Side-chain swaps in an antibody Fv modeled against a Myxococcota glutaredoxin

Target glutaredoxin (possibly one domain of the protein): MKLALYKYDTCGYCARVLRTIRSMGLEDRIELRDVLRDPARREELFEARGRGTVPVLRIEDDAGAVRWMGESRDIVTWLETTFG

Starting Fv, heavy (HC) and light (LC) variable domains: VH: EVQLVQSGAEVKKPGESLKISCQAFGYTFTDYRIEWIRQMPGQGLEWIGLIRTWNGKINYNENFKGQATLSADKSSSTAYLQWSSLKASDTAMYFCARLGLGTNPPGALAYWGQGTMVTVSS VL: DVVMTQTPLSLPVTPGEPASISCTSGQSLVYSDGNNYLHWYLQKPGQSPKLLIYKASNRASGVPDRFSGSGSGTDFTLKISRVEAEDVGVYFCSQQVKRPYTFGQGTKLEIK

Folding the sequences together gives this model.
Amino acid sequence: MKLALYKYDTCGYCARVLRTIRSMGLEDRIELRDVLRDPARREELFEARGRGTVPVLRIEDDAGAVRWMGESRDIVTWLETTFG
Amino acid sequence: EVQLVQSGAEVKKPGESLKISCQAFGYTFTDYRIEWIRQMPGQGLEWIGLIRTWNGKINYNENFKGQATLSADKSSSTAYLQWSSLKASDTAMYFCARLGLGTNPPGALAYWGQGTMVTVSS
Amino acid sequence: DVVMTQTPLSLPVTPGEPASISCTSGQSLVYSDGNNYLHWYLQKPGQSPKLLIYKASNRASGVPDRFSGSGSGTDFTLKISRVEAEDVGVYFCSQQVKRPYTFGQGTKLEIK
Repeated sequence: MKLALYKYDTCGYCARVLRTIRSMGLEDRIELRDVLRDPARREELFEARGRGTVPVLRIEDDAGAVRWMGESRDIVTWLETTFG
Repeated sequence: EVQLVQSGAEVKKPGESLKISCQAFGYTFTDYRIEWIRQMPGQGLEWIGLIRTWNGKINYNENFKGQATLSADKSSSTAYLQWSSLKASDTAMYFCARLGLGTNPPGALAYWGQGTMVTVSS
Repeated sequence: DVVMTQTPLSLPVTPGEPASISCTSGQSLVYSDGNNYLHWYLQKPGQSPKLLIYKASNRASGVPDRFSGSGSGTDFTLKISRVEAEDVGVYFCSQQVKRPYTFGQGTKLEIK
């Protein structure tokens, strides 16, 4: 399973997700993809979702299937129910 | 394909200990916690606890704390359930299970081992 | 512990007829995300439990659409629109809101 969080540094909703990642000790399990610092990451997000809204958690299972999860509350719940 | 393969059936006497294995196949073992559930004959299911395979942290059902011990071996992709000082009332089918993640249903136990029957006779 | 109560405990059904199983919890199963963390499993004879319905109303992969789940809060229902012979087994509801996670007593569905 590969996990990536699409975010930028001043995003308030992203900060909620980042605090959860830190409190749960998940920093080494989730790749951070900054959509302002890296234009390629913004393009990936736009191609996948039709918009650049963050935060988005990209979830890739071991078979290579990808799920794109928006909404900071839903991402936080997924982290808590999956890794808690 | 995700599989959880458990060790074979065991017959024990009261006071003996138990160690059941649950070997994971078809996925990255350290990405997913393992949960343990038992089923006494003719009865429902009881949650024993869970172990986070990436860091070894555990949550036990308080009813089994002090009796059950969970562990995981990353190098063999194997989780273990140990039970000290077995009683006849510990006769049950013991299951390991994993959550469905990614495109699978989140938050529910989607993958179950085949079960290990443990018979404790006095 | 959150007590999960199933009714009926035994459910004989004629093939082709509908079936309904009730599950009631001792407290609300609504999590902070607004979802109900109530799951349904089927244990066929001699097998491990198999996930049927997750979060009250979502069918797991490969589950026929004759299975449906409904309800919220403390009261939940599993329905089978037309029972088939392969549906025989014990049905369990389960909560995943508060540890220890708990299960209903089971409902044994049989063909009469």

The site comprised the target's C-terminal helix and tail (Thr77 to Gly84), together with Met1, Arg29 and Asp62. At the start, CDR-H1 faced the latter three residues, HC Arg33 and HC Arg52 hydrogen-bonded to the tail's backbone, and CDR-H3 and CDR-L1 lay along the helix. Antibody residues are numbered sequentially along each chain and marked HC or LC; unmarked residues belong to the target.

All structures and binding effects were computed, and none was tested experimentally. Each mutant was built on and compared with the baseline, the best design up to that point.

Taken as a pair, HC p.Thr28Arg + p.Arg33His appeared in the model to disfavor binding strongly. In CDR-H1, the backbone of HC Thr28 had hydrogen-bonded to Asp62, while HC Arg33 had bonded to the backbone of Thr81 and Gly84. The mutant could not be placed reliably on the target. Histidine, shorter than arginine and mostly uncharged, may have been unable to hold the tail, but the effects of the two swaps could not be separated.

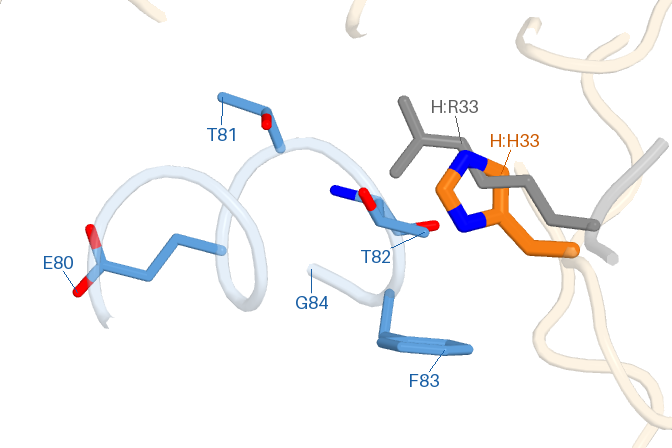
HC p.Arg33His beside target residues Glu80 to Gly84, with the old side chain in gray, the new one in orange and the target in blue. In every panel, a dashed line is a polar contact in that particular model; the text follows the consensus of the predictions, so the two can differ.

For the HC p.Leu99Met mutant, predicted affinity held steady. Methionine rested against Thr82 just as leucine had, suggesting that this CDR-H3 position accepted either nonpolar side chain, branched or not. The baseline kept leucine.

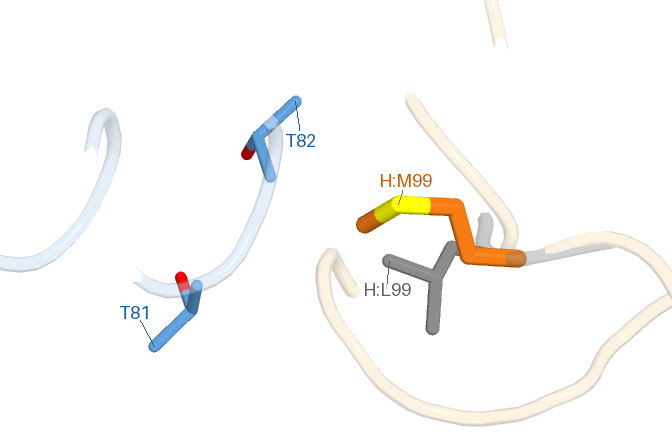
HC p.Leu99Met with target Thr81 and Thr82.

The binder bearing HC p.Tyr32Leu was predicted to far outperform the baseline, and replaced it. The CDR-H1 tyrosine had lain against Met1, whereas leucine only grazed Met1, Arg29 and Thr82. Next door, HC Arg33 gained a hydrogen bond to the Thr82 backbone. Removing the bulky ring may have let the loop settle more favorably against the end of the helix.

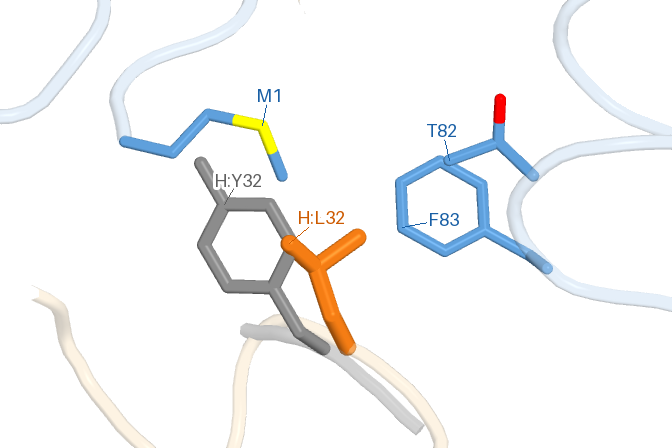
HC p.Tyr32Leu with target Met1, Thr82 and Phe83.

Model output for HC p.Leu32Phe indicated impaired binding, and leucine stayed. The ring restored close contact with Met1, and the HC Thr30 backbone gained a hydrogen bond to Arg29, but Thr82 lost both its bond to HC Arg33 and its contact with HC Leu99. Since phenylalanine and tyrosine both ranked below leucine, the drawback was probably aromatic bulk rather than the tyrosine hydroxyl.

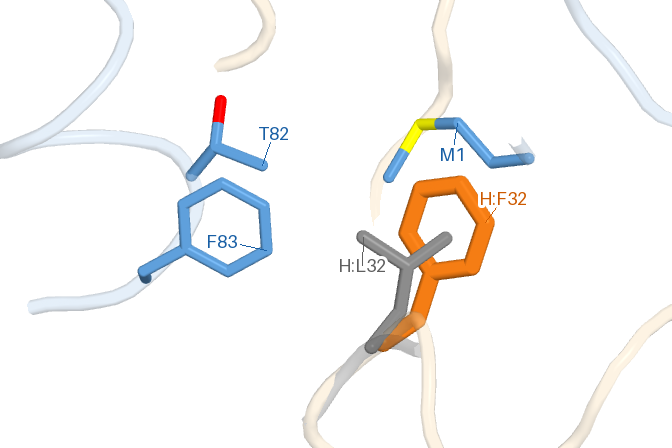
HC p.Leu32Phe with target Met1, Thr82 and Phe83.

Taken on its own, HC p.Pro105Gly appeared binding-neutral in the model and was not adopted. Neither residue made lasting contact with the target from this CDR-H3 position. Glycine allows far more backbone freedom than proline, which may explain why the adjacent HC Pro106 left Trp78, a contact that seemed dispensable.

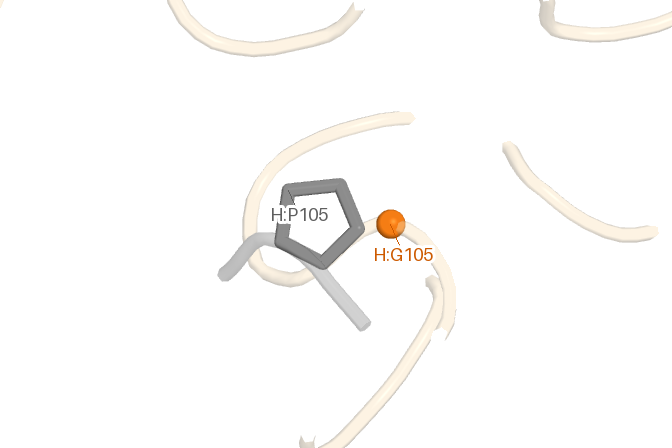
HC p.Pro105Gly, with no target residue near enough to be drawn.

For the HC p.Asp31Leu mutant, predicted affinity declined sharply. Although close to the like-charged Asp62, this CDR-H1 aspartate had formed a salt bridge with Arg29 and hydrogen bonds involving Arg29 and the Met1 backbone. Leucine offered only nonpolar contact with those two residues, and HC Pro106 lost Trp78. Elsewhere, HC Val2 met Asp62, HC Arg98 formed a salt bridge with it, and the HC Thr30 backbone bonded to Arg29. These gains apparently could not replace the carboxylate's interactions, and aspartate was retained.

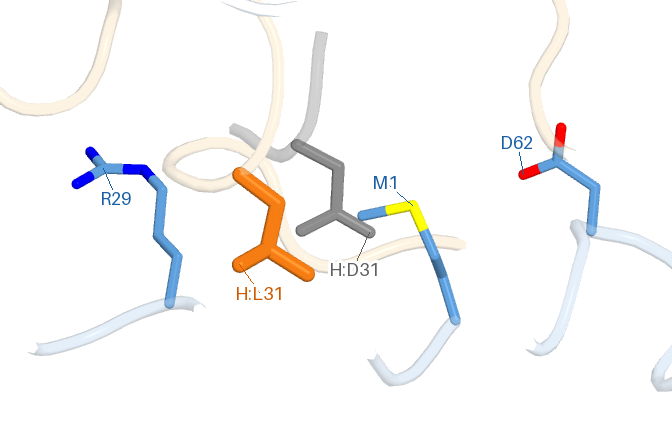
HC p.Asp31Leu with target Met1, Arg29 and Asp62.

The binder bearing HC p.Gly26Ser + LC p.Tyr31Lys was predicted to perform like the baseline, which stood. In CDR-H1, serine lost the glycine's faint contact with Asp62. In CDR-L1, lysine gave up the tyrosine's hydrogen bond to Glu80 but lay along Thr77 and Thr81, while LC Ser32 gained a hydrogen bond to Thr77. Gains and losses may have canceled, though neither swap was examined alone.

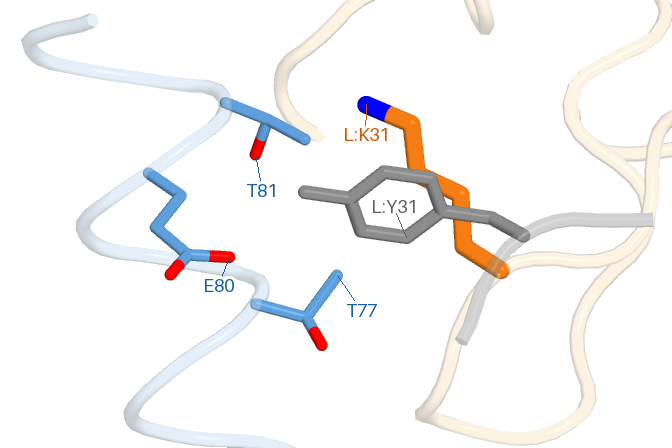
LC p.Tyr31Lys with target Thr77, Glu80 and Thr81.

Model output for HC p.Pro105Gly + LC p.Arg99Lys indicated improved binding, and both swaps entered the baseline. HC Gly105 again stayed clear of the target, and HC Pro106 again left Trp78. In CDR-L3, the arginine's hydrogen bond to the Gly84 backbone gave way to a glancing contact from lysine. Because the glycine swap alone had been neutral, the gain probably came from the lysine or from the combination. The contacts did not explain it.

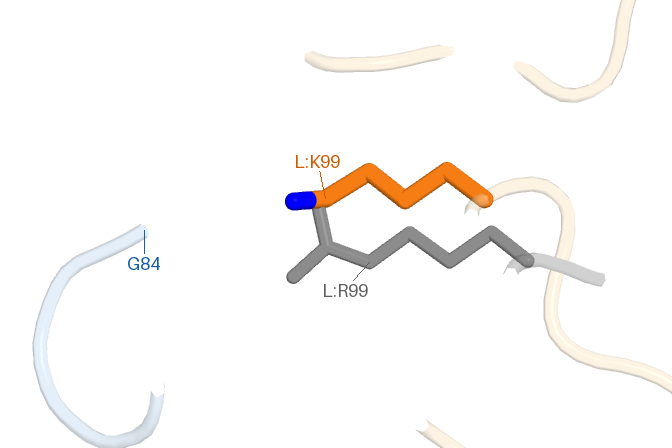
LC p.Arg99Lys with target Gly84.

Taken on its own, HC p.Gly102Leu appeared to leave predicted binding unchanged and was not kept. Glycine had made no stable contact, whereas leucine reached from CDR-H3 to Ile59, Asp61 and Arg67, and HC Leu101 gained contact with Trp78. The added patch was partly charged and may have offered little reward for a hydrophobic side chain.

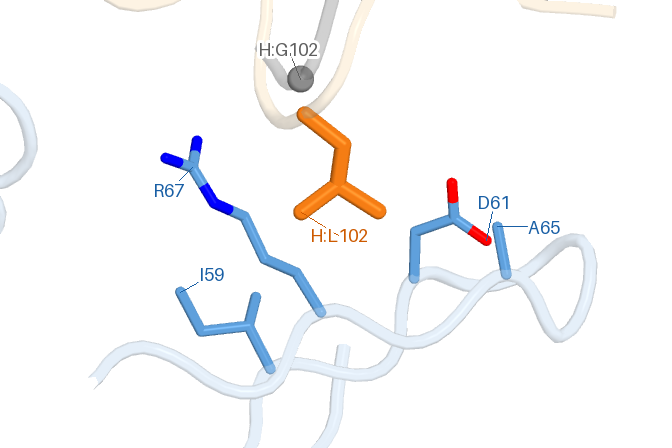
HC p.Gly102Leu with target Ile59, Asp61, Ala65 and Arg67.

For the LC p.Tyr31Arg mutant, predicted affinity improved, making it the new baseline. Arginine preserved the tyrosine's contact with Thr77 and Thr81 but not its hydrogen bond to Glu80. Nearby, LC Asp33 moved against Asp74, despite their like charges, and its backbone hydrogen-bonded to Thr77. Arginine may have seated CDR-L1 better on this acid-flanked stretch of helix. Positive charge alone was an uncertain explanation, since lysine had brought no gain, albeit on an earlier baseline and with a second swap.

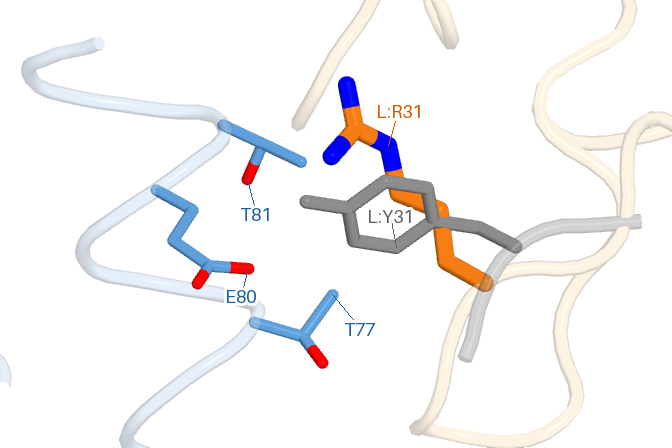
LC p.Tyr31Arg with target Thr77, Glu80 and Thr81.

The binder bearing HC p.Gly102Leu, now on the updated baseline, was predicted to perform like its parent. Where glycine had merely brushed Arg67, leucine met Ile59, Asp61, Ala65 and Arg67, and HC Leu101 gained contact with Met1. A broader footprint again brought no computed benefit, so glycine remained.

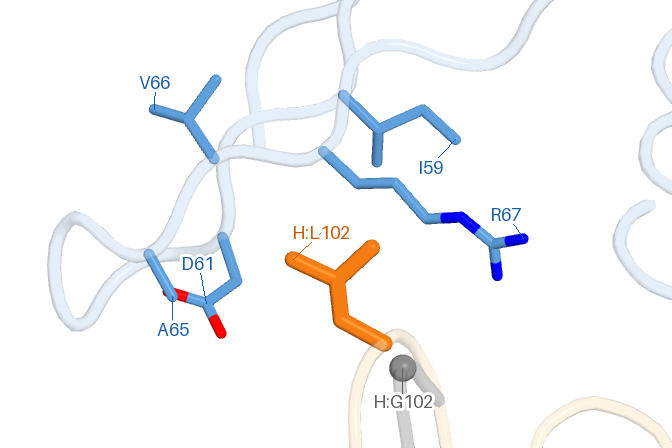
HC p.Gly102Leu with target Ile59, Asp61, Ala65, Val66 and Arg67.

Model output for HC p.Tyr27His indicated severely impaired binding, and the swap was dropped. Both residues only skimmed Asp62, so direct contact did not account for the difference. However, HC Arg33 lost its bond to Thr82, and LC Asp33 was no longer as near the charge of Asp74. An aromatic residue here commonly supports the CDR-H1 fold, and the smaller, more polar histidine may have done so poorly.

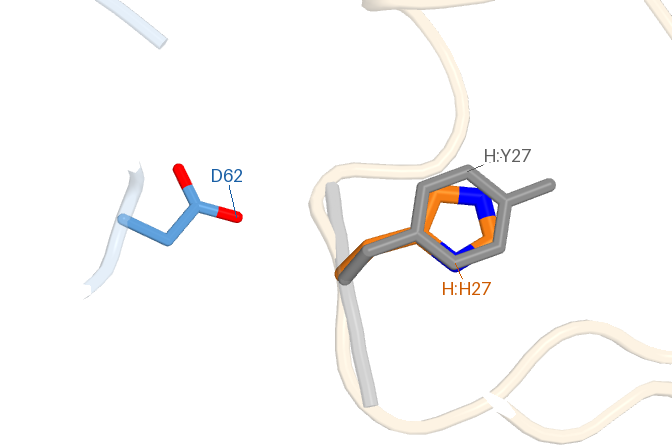
HC p.Tyr27His with target Asp62.

Taken on its own, LC p.Asp33Ala was predicted to disfavor binding strongly. Alanine removed the like-charge pairing with Asp74, but also all stable contact at this CDR-L1 position, including that with Asp74 and Thr77 and the backbone hydrogen bond to Thr77. HC Thr28 also lost a hydrogen bond to Asp62. Added contacts from HC Leu101 to Met1 and Trp78, and from LC Ser32 to Thr77, did not compensate. The aspartate, which was retained, seemed to contribute more through fit or loop shape than it cost in repulsion.

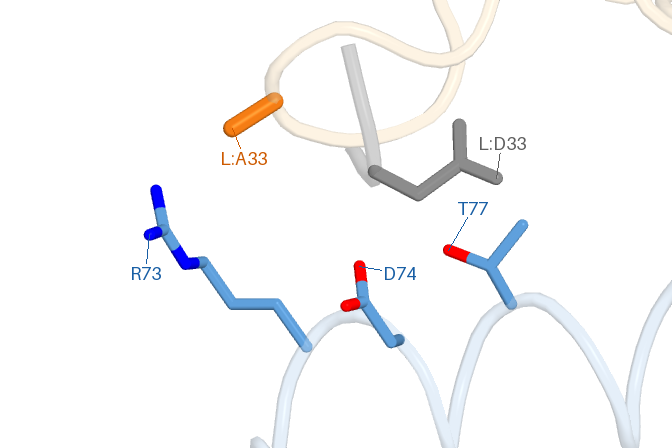
LC p.Asp33Ala with target Arg73, Asp74 and Thr77.

For the LC p.Ser32Asn mutant, predicted affinity was about the same, and serine stayed. Serine had hydrogen-bonded to Thr77, whereas the longer asparagine made only slight contact with Arg73 and Thr77. LC Asp33 lost its backbone bond to Thr77 but also its closeness to the Asp74 charge. These changes may have offset one another, and neither hydrogen bond seemed essential.

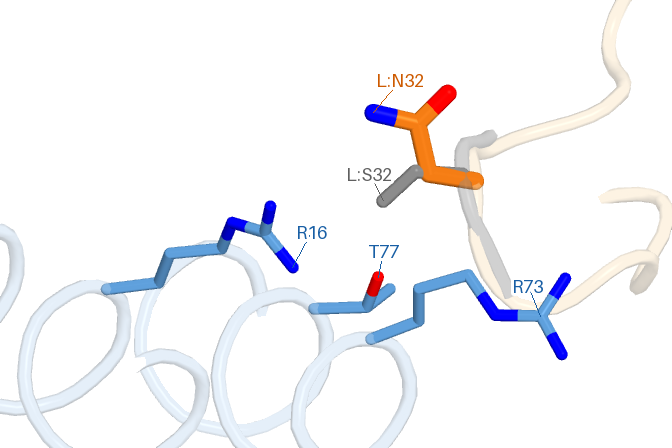
LC p.Ser32Asn with target Arg16, Arg73 and Thr77.

The binder bearing LC p.Lys99Pro was predicted to fall far short of the baseline and was discarded. The lysine's light contact with Gly84 disappeared, as did the bond from HC Arg33 to Thr82. Gly84 ends the modeled chain, so a nearby positive charge, which both lysine and arginine supplied, may have complemented its terminal carboxylate. Proline may also have distorted CDR-L3.

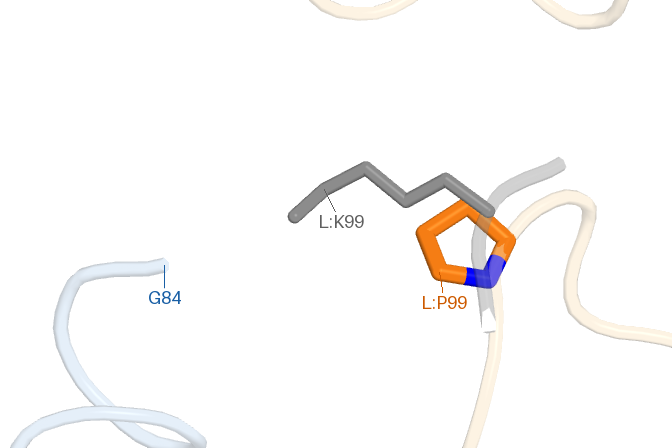
LC p.Lys99Pro with target Gly84.

The best design overall carried HC p.Tyr32Leu + p.Pro105Gly and LC p.Tyr31Arg + p.Arg99Lys. It had a confidently modeled interface and was predicted to bind far better than the starting Fv.

Final Fv: VH: EVQLVQSGAEVKKPGESLKISCQAFGYTFTDLRIEWIRQMPGQGLEWIGLIRTWNGKINYNENFKGQATLSADKSSSTAYLQWSSLKASDTAMYFCARLGLGTNGPGALAYWGQGTMVTVSS VL: DVVMTQTPLSLPVTPGEPASISCTSGQSLVRSDGNNYLHWYLQKPGQSPKLLIYKASNRASGVPDRFSGSGSGTDFTLKISRVEAEDVGVYFCSQQVKKPYTFGQGTKLEIK

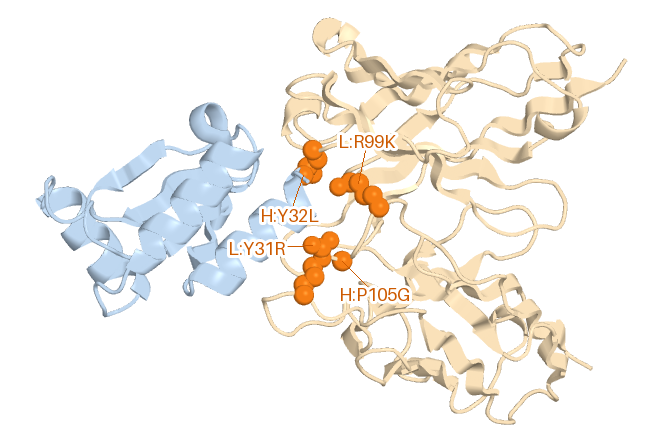
The final complex, with the target in pale blue, the Fv in pale orange and the side chains that differ from the start as orange spheres.

For this target, the predictions favored a polar grip on the C-terminal backbone, provided by HC Arg33 and HC Arg52, with LC Lys99 nearby. The bond from HC Arg33 to Thr82 appeared with one large gain and vanished in several losing mutants. Arg29 was best met by an acidic residue at HC 31, with HC Trp54 covering Arg29 and Phe83 and HC Thr28 bonding to Asp62. Around Thr82, the models preferred leucine at HC 32 and accepted leucine or methionine at HC 99. Along the helix, they favored LC Arg31 and LC Asp33, with LC Tyr37 against Thr77 and Thr81.

The predictions argued against an aromatic ring at HC 32, leucine at HC 31, histidine at HC 27, alanine at LC 33, proline at LC 99 and the pairing of HC Arg28 with HC His33. Extra hydrophobic contact from HC 102 earned nothing, and removing an aspartate to avoid a like charge was costly in the models wherever it was tried.